Reading a nanobody interface on an alphaproteobacterial inner membrane protein

Target, an inner membrane protein from Alphaproteobacteria (possibly one domain of it): MAGPRYKADIGGGSLKIPESRIIAGLLLDGVSDEQWRHAIEVENVLQRRSPGTAKRQSSLIRARLQSMGADLWRLVRDGSTQVATQAVFAAAIKHSALLGDFLDLVVRDQFRMFRTDLPRKMWDQYLEQCRNRDPLMPVWQDSTANKLADCVYRILAEVGYVTDSKTYRLKPVRISGEVMSYLRENDEQYVIRCIQVSI
Starting nanobody, numbered sequentially along the chain as the target is: QVQLVESGGGLVQAGGSLRLSCAASGFTISSYSSHWYRQAPGKEREWVAAISPRNGSTHYADSVKGRFTISRDNAKNTVYLQMNSLKPEDTAVYYCNVLRVSRTLGTGNYWGQGTQVTVSS

In silico complex, binder last:
């Protein structure tokens, strides 16, 4: 492994499901790099305020989805809101060990201990544990660590693991059969372990 | 059957003009973003011009601004590229492309076969 396991790679804001559906469609259509750039930066198909923002968000979504196969991209493009959200979440877990390990080590433990919430301080404690496990992990400024926490809690709220990103009340989530079938058929053992932590 | 057919290429002296056409069949061209690309021998394909669906706003690569004009005739289901003040560096195969990215209508991506433009010095 050529670098740290834990990176500031969760992204800005949310899973961006409407944008992810569009990106999945572009991937499934096999568009060229030139077509990609024009769609994102000139036609502004993601409807962002600047070409720079559109480029950054599309690159993140593309990186998540490209770690997976076309059958998952079809779930993102065509699935119900629940299925598409869970498919993008699966790709985000595969893309970010920082996110995946938080689910596996922290969120799972809260469910096992019958806790009813996931207070923000648990993220801070998790980051310290990550630094202890990963000597190559950079020491992030407080502002970076806070942005990552905001992203993670918003993602958890979108998937349904917390009621909202303000109260942090835990809720169990059942991952749809379509998403789990894809993950099993493609031997995505790490993602399977991380995505369903409330059973 | 969906098809794009380019025409109007040829040999022209530097400073001259050509008009390329891209006729669409099997779909309504005005619901797509329409583009011209070009590829010179030994070079990567580059974007040249675009015309947006419905409102028809136009966009150009810096290398062709002021010399090329993209337009659309909805009644003929055809997109044009008027190329004026041609230079030897405009020599390339020119490709028509249409792309639709819509949450409600889905994604469509079609390419023509290309038409050769050669500008002699």
């Amino acid at each position: 492994m050529a670098g740290p396991r834990y990176k500031a790679d969760i992204g800005g804001g949310s899973l961006k499901i409407p944008e992810s559906r569009i990106i999945a469609g572009l991937l499934l259509d096999g568009v060229s790099d030139e077509q990609w750039r024009h769609a994102i930066e000139v036609e502004n198909v993601l409807q962002r305020r600047s070409p720079g923002t559109a480029k950054r968000q599309s690159s993140l979504i593309r990186a998540r989805l490209q770690s997976m196969g076309a059958d998952l991209w079809r779930l993102v493009r065509d699935g119900s809101t629940q299925v598409a959200t869970q498919a993008v979440f699966a790709a985000a877990i595969k893309h970010s060990a920082l996110l995946g390990d938080f689910l596996d080590l922290v969120v799972r433990d809260q469910f096992r201990m019958f806790r009813t919430d996931l207070p923000r301080k648990m993220w801070d404690q998790y980051l310290e544990q990550c630094r202890n496990r990963d000597p190559l992990m950079p020491v992030w400024q407080d502002s970076t660590a806070n942005k990552l926490a905001d992203c993670v809690y918003r993602i958890l709220a979108e998937v349904g693991y917390v009621t909202d990103s303000k109260t942090y009340r835990l809720k169990p989530v059942r991952i749809s059969g379509e998403v789990m079938s894809y993950l099993r058929e493609n031997d995505e053992q790490y993602v399977i372990r991380c995505i369903q932590v409330s059973i | 059957q969906v098809q794009l057919v380019e025409s109007g290429g040829g040999l022209v002296q530097a400073g001259g003009s050509l008009r390329l056409s891209c006729a669409a069949s099997g779909f309504t061209i005005s619901s797509y973003s329409s583009h011209w690309y070009r590829q010179a021998p030994g070079k990567e394909r580059e974007w040249v011009a675009a015309i947006s669906p419905r409102n028809g706003s136009t966009h150009y690569a810096d290398s062709v601004k002021g010399r090329f004009t993209i337009s659309r005739d909805n009644a003929k289901n055809t997109v044009y590229l008027q190329m004026n003040s041609l230079k030897p560096e405009d020599t390339a195969v020119y490709y028509c492309n249409v792309l639709r990215v819509s949450r409600t209508l889905g994604t469509g991506n079609y390419w023509g076969q290309g038409t050769q433009v050669t500008v002699s010095s």

Both the structures and the binding outcomes described here are computed from modelled complexes of target and binder; none of them has been measured.

1. What happens if the binder's Asn109, in CDR3, becomes arginine? In the starting design, which is the first running best, Asn109 hydrogen-bonds to the target's Gln35 on a helix. The substitution is Asn109Arg, trading a compact polar side chain for a long, positively charged one. Predicted binding is strongly reduced, so the starting design stays in place. The model gives no reliable placement for Arg109, so its contacts can't be read. A likely reason is size: arginine is much bulkier than the asparagine that fitted here.

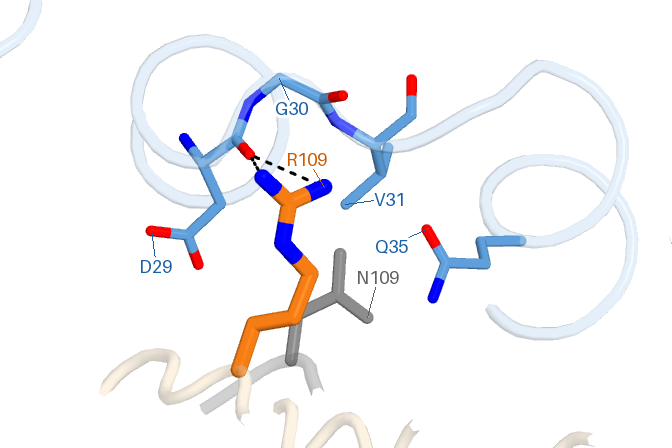
Candidate Asn109Arg, with the old side chain in gray, the new one in orange and the target's Asp29, Gly30, Val31 and Gln35 in blue. Dashes in these pictures mark polar contacts in a single prediction; some don't hold up in repeat predictions, and the text doesn't count them.

2. Would an aromatic residue do the job at the same position? Asn109Tyr again replaces the side chain that hydrogen-bonds to the target's Gln35, this time with a large ring that still carries a polar group. The candidate is predicted to diminish binding, and the running best is kept. Tyr109 has no dependable modelled position either. Tyrosine shares its bulk with arginine but not its charge, which suggests that size is at least part of the problem.

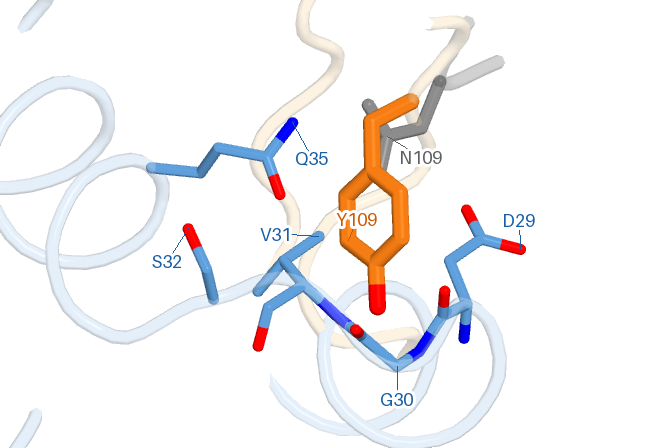
Candidate Asn109Tyr laid onto the earlier design's pose, near the target's Asp29, Gly30, Val31, Ser32 and Gln35.

3. How does the binder respond when His35, in CDR1, is exchanged for arginine? His35 rests against the target's His38, one ring beside another. His35Arg puts a longer, charged, non-aromatic chain in that place. Predicted binding is weaker, and the starting design remains the running best. The new side chain can't be placed with confidence, so no replacement contact can be claimed. Perhaps arginine is simply a poor substitute for the ring that sat against His38.

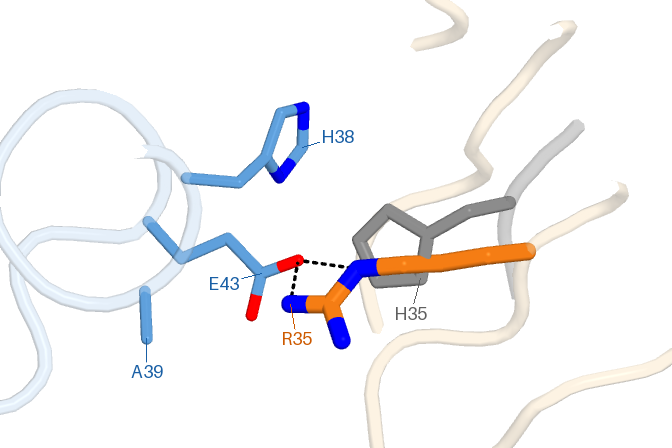
Candidate His35Arg, near the target's His38, Ala39 and Glu43.

4. Thr107 of CDR3 lies against the target's Asp29, an acidic residue. Does a basic side chain there help? The substitution is Thr107Arg, and on charge alone it looks attractive. Yet it is predicted to diminish binding by a large margin, and the running best doesn't change. Arg107 has no trustworthy pose. Opposite charges evidently don't rescue this candidate; the much greater size of arginine may be what counts against it.

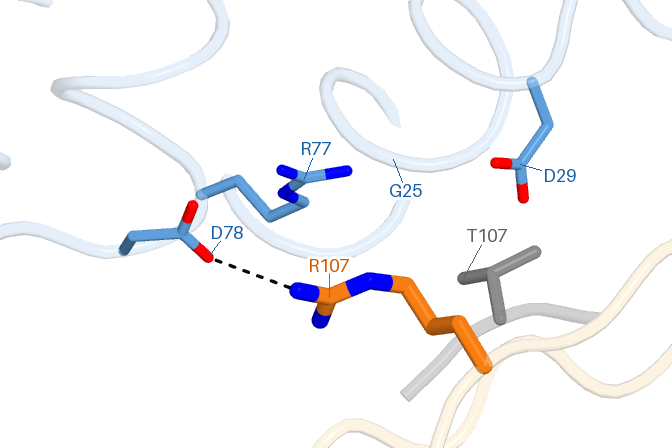
Candidate Thr107Arg, near the target's Gly25, Asp29, Arg77 and Asp78.

5. What if two positions change together, His35Asn in CDR1 and Ser52Ile in CDR2? His35 packs against the target's His38, while Ser52 hydrogen-bonds to the target's Glu43. One substitution gives up a ring, the other a polar group. Predicted binding is improved, and this double candidate becomes the running best. Asn35 makes no lasting contact with the target, whereas Ile52 lies against Val42 and Glu43. Elsewhere, Trp47 now also touches Glu34, Leu99 reaches Leu26, and Thr107 exchanges its packing on Asp29 for a hydrogen bond to the backbone of Gly25. Greasy contact with Val42 is a plausible source of the gain, but the pair was tested together, so neither substitution can take the credit yet.

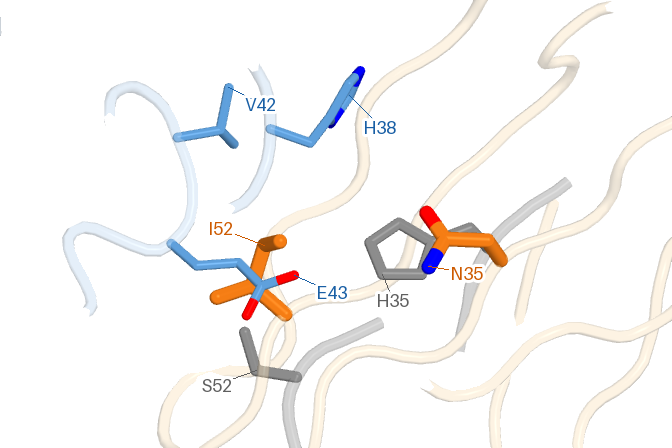
Candidate His35Asn with Ser52Ile, near the target's His38, Val42 and Glu43.

6. Can Gly108, in CDR3, carry a side chain? Its own backbone hydrogen-bonds to the target's Asp29, and Gly108Asn adds a polar side chain to that spot. The answer from the model is a large drop in predicted binding, and the running best stands. Asn108 isn't placed reliably. There may be little room for anything beyond glycine's single hydrogen.

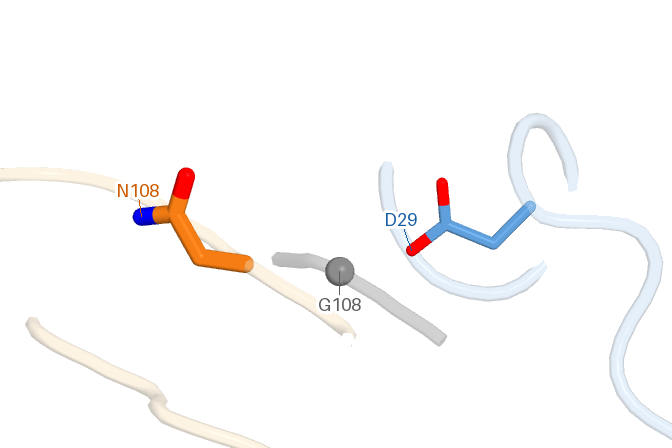
Candidate Gly108Asn, near the target's Asp29.

7. Is a smaller addition tolerated? Gly108Ala adds only a methyl group at the position whose backbone hydrogen-bonds to the target's Asp29. Predicted binding is again much weaker, and the running best is unchanged. Once more the model settles on no clear pose for the new residue. Since even alanine fails in the prediction, the case for a need for glycine itself grows stronger, whether for space or for the backbone freedom glycine allows.

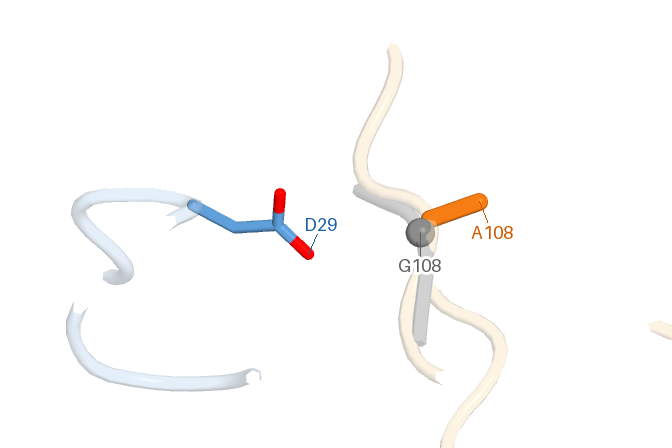
Candidate Gly108Ala, near the target's Asp29.

8. If Ile52 in CDR2 sits against the target's Val42 and Glu43, does a larger hydrophobic residue do better? Ile52Phe tests it. Predicted binding is reduced, and isoleucine stays in the running best. Phe52 touches the same two target residues, Val42 and Glu43, so the contacts don't explain the loss. The broader ring may fit less comfortably, but that is only a guess.

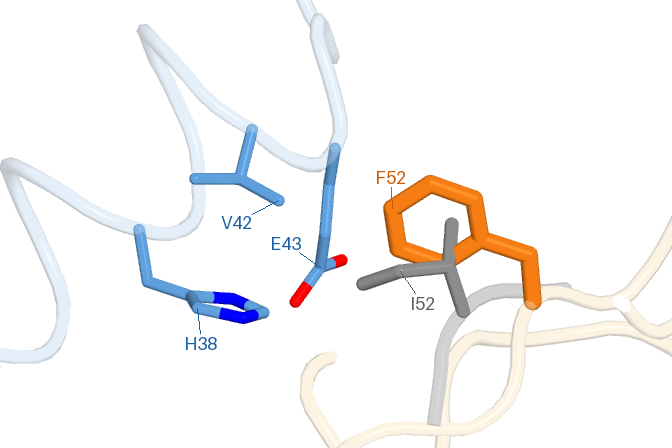
Candidate Ile52Phe, near the target's His38, Val42 and Glu43.

9. Two CDR3 residues turn hydrophobic at once in Arg103Ile and Thr107Ile: what follows? Arg103 packs on the target's Ile22 but lies close to the target's Arg48, which has the same charge. Thr107 touches Gly25 and Leu26, and its side chain hydrogen-bonds to Asp29 and to the backbone of Gly25. The pair is predicted to diminish binding greatly, and the running best holds. Neither isoleucine has a confident position. Isoleucine can't make threonine's hydrogen bonds, which may contribute, but the two changes can't be separated here.

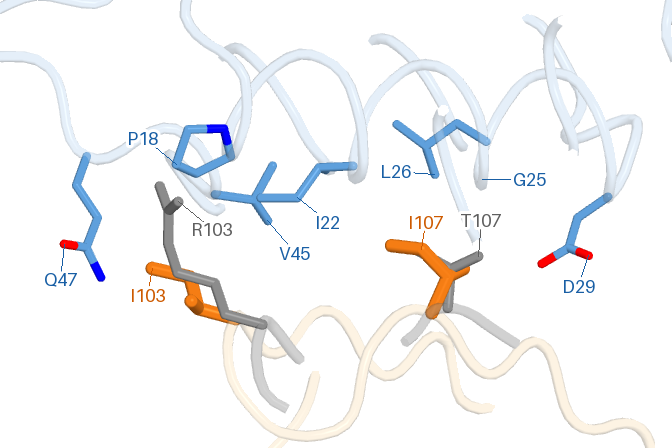
Candidate Arg103Ile with Thr107Ile, near the target's Pro18, Ile22, Gly25, Leu26, Asp29, Val45 and Gln47.

10. Could the neighbors Thr107 and Gly108 exchange their roles, as Thr107Gly with Gly108Ser? Thr107 supplies the side-chain hydrogen bonds to Asp29 and the Gly25 backbone, along with packing on Gly25 and Leu26; Gly108 supplies a backbone hydrogen bond to Asp29. Predicted binding falls a long way, and the running best is retained. Both new residues lack a dependable pose. Glycine has no side chain with which to replace threonine's contacts, a likely part of the loss, though the share due to Ser108 is unknown.

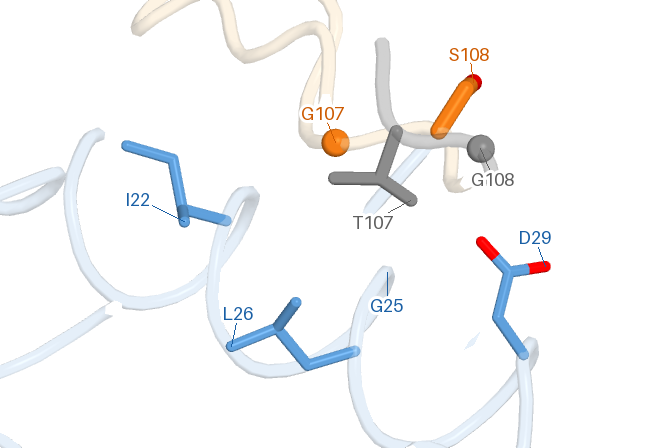
Candidate Thr107Gly with Gly108Ser, near the target's Ile22, Gly25, Leu26 and Asp29.

11. How much of Thr107 is really needed? Thr107Ser keeps the hydroxyl group that can bond to Asp29 and the Gly25 backbone, and removes just the methyl that adds to packing around Gly25 and Leu26. Even so, predicted binding is far weaker, and threonine remains in the running best. Ser107 can't be positioned with confidence. The missing methyl is the obvious suspect, although so large an effect from so small a change deserves some caution.

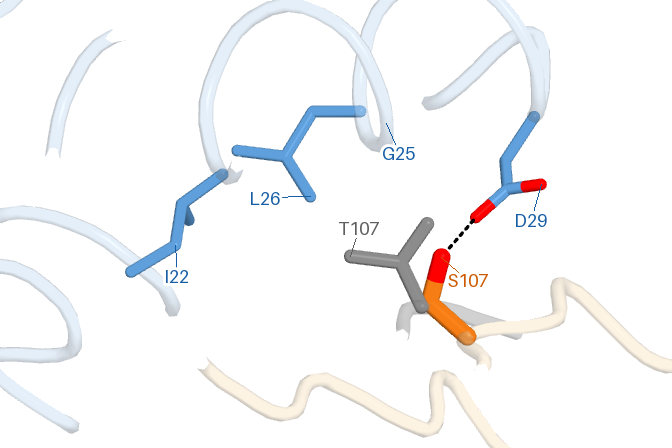
Candidate Thr107Ser, near the target's Ile22, Gly25, Leu26 and Asp29.

12. What does an aromatic ring do at position 103 of CDR3? Arg103 packs on the target's Ile22 with the like-charged Arg48 of the target nearby, and Arg103Phe removes the charge. This substitution is predicted to boost binding, and the candidate becomes the running best. Phe103 packs on Pro18, Glu19, Ile22 and Leu46, a wider set than arginine reached. Leu99 also gains contact with Val31, and Thr107 with Ile22. A hydrophobic ring probably suits this largely nonpolar patch, and the unfavorable pairing with Arg48 is gone.

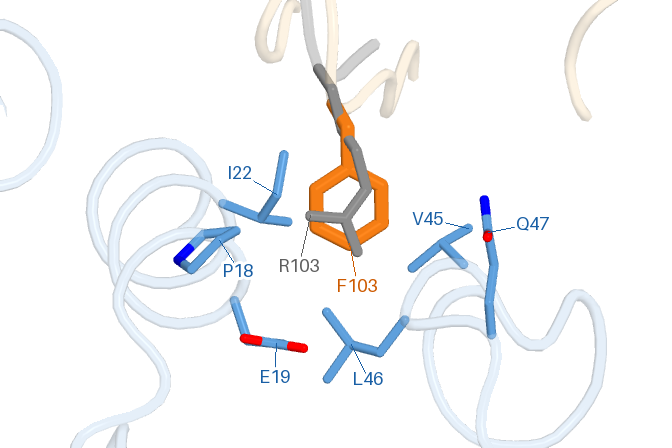
Candidate Arg103Phe, near the target's Pro18, Glu19, Ile22, Val45, Leu46 and Gln47.

13. Would a longer hydrophobic chain serve better than Val101? This CDR3 residue packs on the target's Ile22 and Val45, and Val101Met keeps its greasy character while adding length and flexibility. Predicted binding is much reduced, and the running best keeps its valine. Met101 has no clear modelled placement. As hydrophobicity is preserved, the difference in size and shape is the likelier cause.

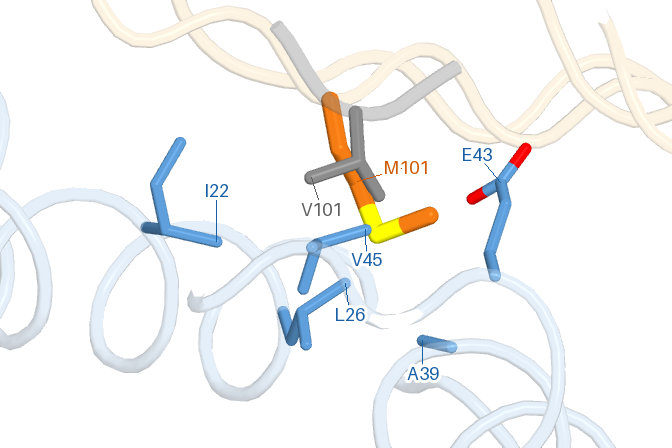
Candidate Val101Met, near the target's Ile22, Leu26, Ala39, Glu43 and Val45.

14. Now asparagine enters twice, as Ser33Asn in CDR1 and Leu99Asn in CDR3. What is at stake? Ser33 hydrogen-bonds to the target's Glu43, and Leu99 packs on Leu26 and Val31. The double candidate is predicted to bind far more weakly, leaving the running best as it was. Neither asparagine is placed reliably. Putting a polar group where leucine met two hydrophobic residues may well be costly, but the pair doesn't show how the blame divides.

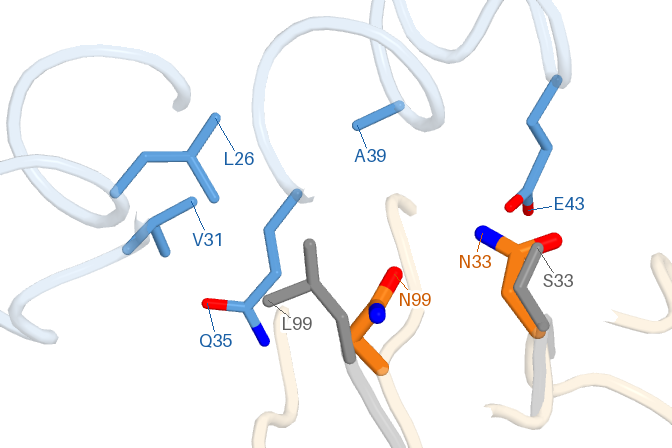
Candidate Ser33Asn with Leu99Asn laid onto the earlier design's pose, near the target's Leu26, Val31, Gln35, Ala39 and Glu43.

15. What if histidine returns to position 35? Asn35, carried along since the double substitution, has no steady contact with the target. Asn35His is made with Ile52 and Phe103 both in place. Predicted binding is stronger, and this candidate becomes the running best. His35 packs on the target's His38 and hydrogen-bonds to Glu43. A ring that is also polar can make both kinds of contact. The result also hints that, in the earlier pair, Ser52Ile was the helpful member, though Ser52Ile was never tried alone.

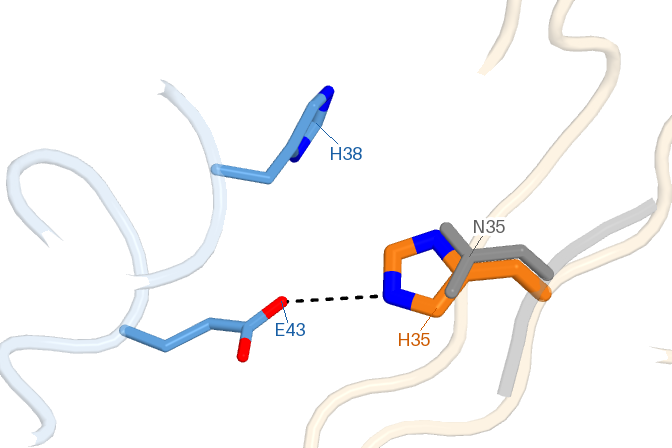
Candidate Asn35His, near the target's His38 and Glu43.

16. Does Thr107Ser fare differently now that the surroundings have changed? Thr107 packs on the target's Ile22, Gly25 and Leu26, and its side chain hydrogen-bonds to Asp29 and to the Gly25 backbone. Predicted binding is again far weaker, and the running best stays. This time the new residue can be seen: Ser107 keeps the hydrogen bond to Asp29 but loses the packing and the bond to Gly25. That fits the idea that threonine's methyl helps hold this side chain in place.

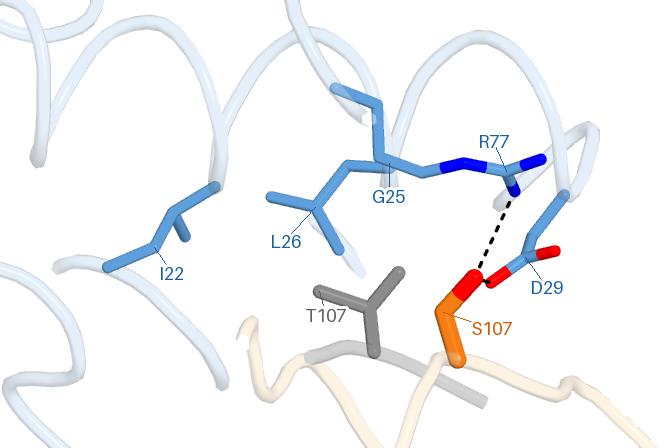
Candidate Thr107Ser in the later design, near the target's Ile22, Gly25, Leu26, Asp29 and Arg77.

The overall best is therefore the candidate with His35 restored. It differs from the starting design by Ser52Ile and Arg103Phe, and its predicted binding is far stronger than the start's.

Best design: QVQLVESGGGLVQAGGSLRLSCAASGFTISSYSSHWYRQAPGKEREWVAAIIPRNGSTHYADSVKGRFTISRDNAKNTVYLQMNSLKPEDTAVYYCNVLRVSFTLGTGNYWGQGTQVTVSS

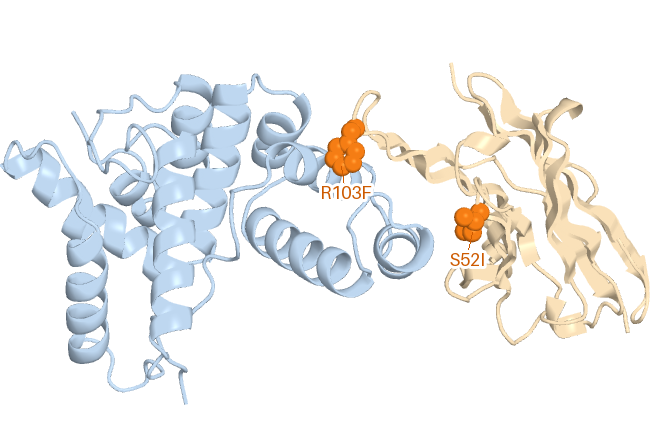
The whole complex, target in pale blue and binder in pale orange, with the side chains that differ from the starting design as orange spheres.

What, then, does this target want from a binder? The predictions favor a CDR3 that fits closely against the helix running from Pro18 to Asp29 and the loop residues beside it. Position 103 favors an aromatic, uncharged side chain over arginine. Position 101 favors compact valine over methionine. Position 99 holds a leucine against Leu26 and Val31; a polar residue there is suspect, though it was tested only alongside a change at Ser33.

Position 107 is the most exacting. Arginine and serine each cost a great deal in prediction, as did isoleucine and glycine in pairs, so threonine's combination of small size, methyl and hydroxyl appears to matter. Next to it, position 108 favors glycine: asparagine and alanine both fail on their own. Position 109 favors a small polar residue such as asparagine, which in the best design bonds to Gln35 and to the backbone of Asp29; arginine and tyrosine both do worse.

On the second helix, position 35 favors histidine, which meets His38 and Glu43, over asparagine or arginine. Position 52 seems to favor a mid-sized hydrophobic residue: isoleucine outdoes phenylalanine, while its advantage over serine is inferred rather than isolated.

The things to avoid are bulk in the tight stretch from 107 to 109, positive charge near the target's Arg48, and the assumption that a basic residue near Asp29 must help.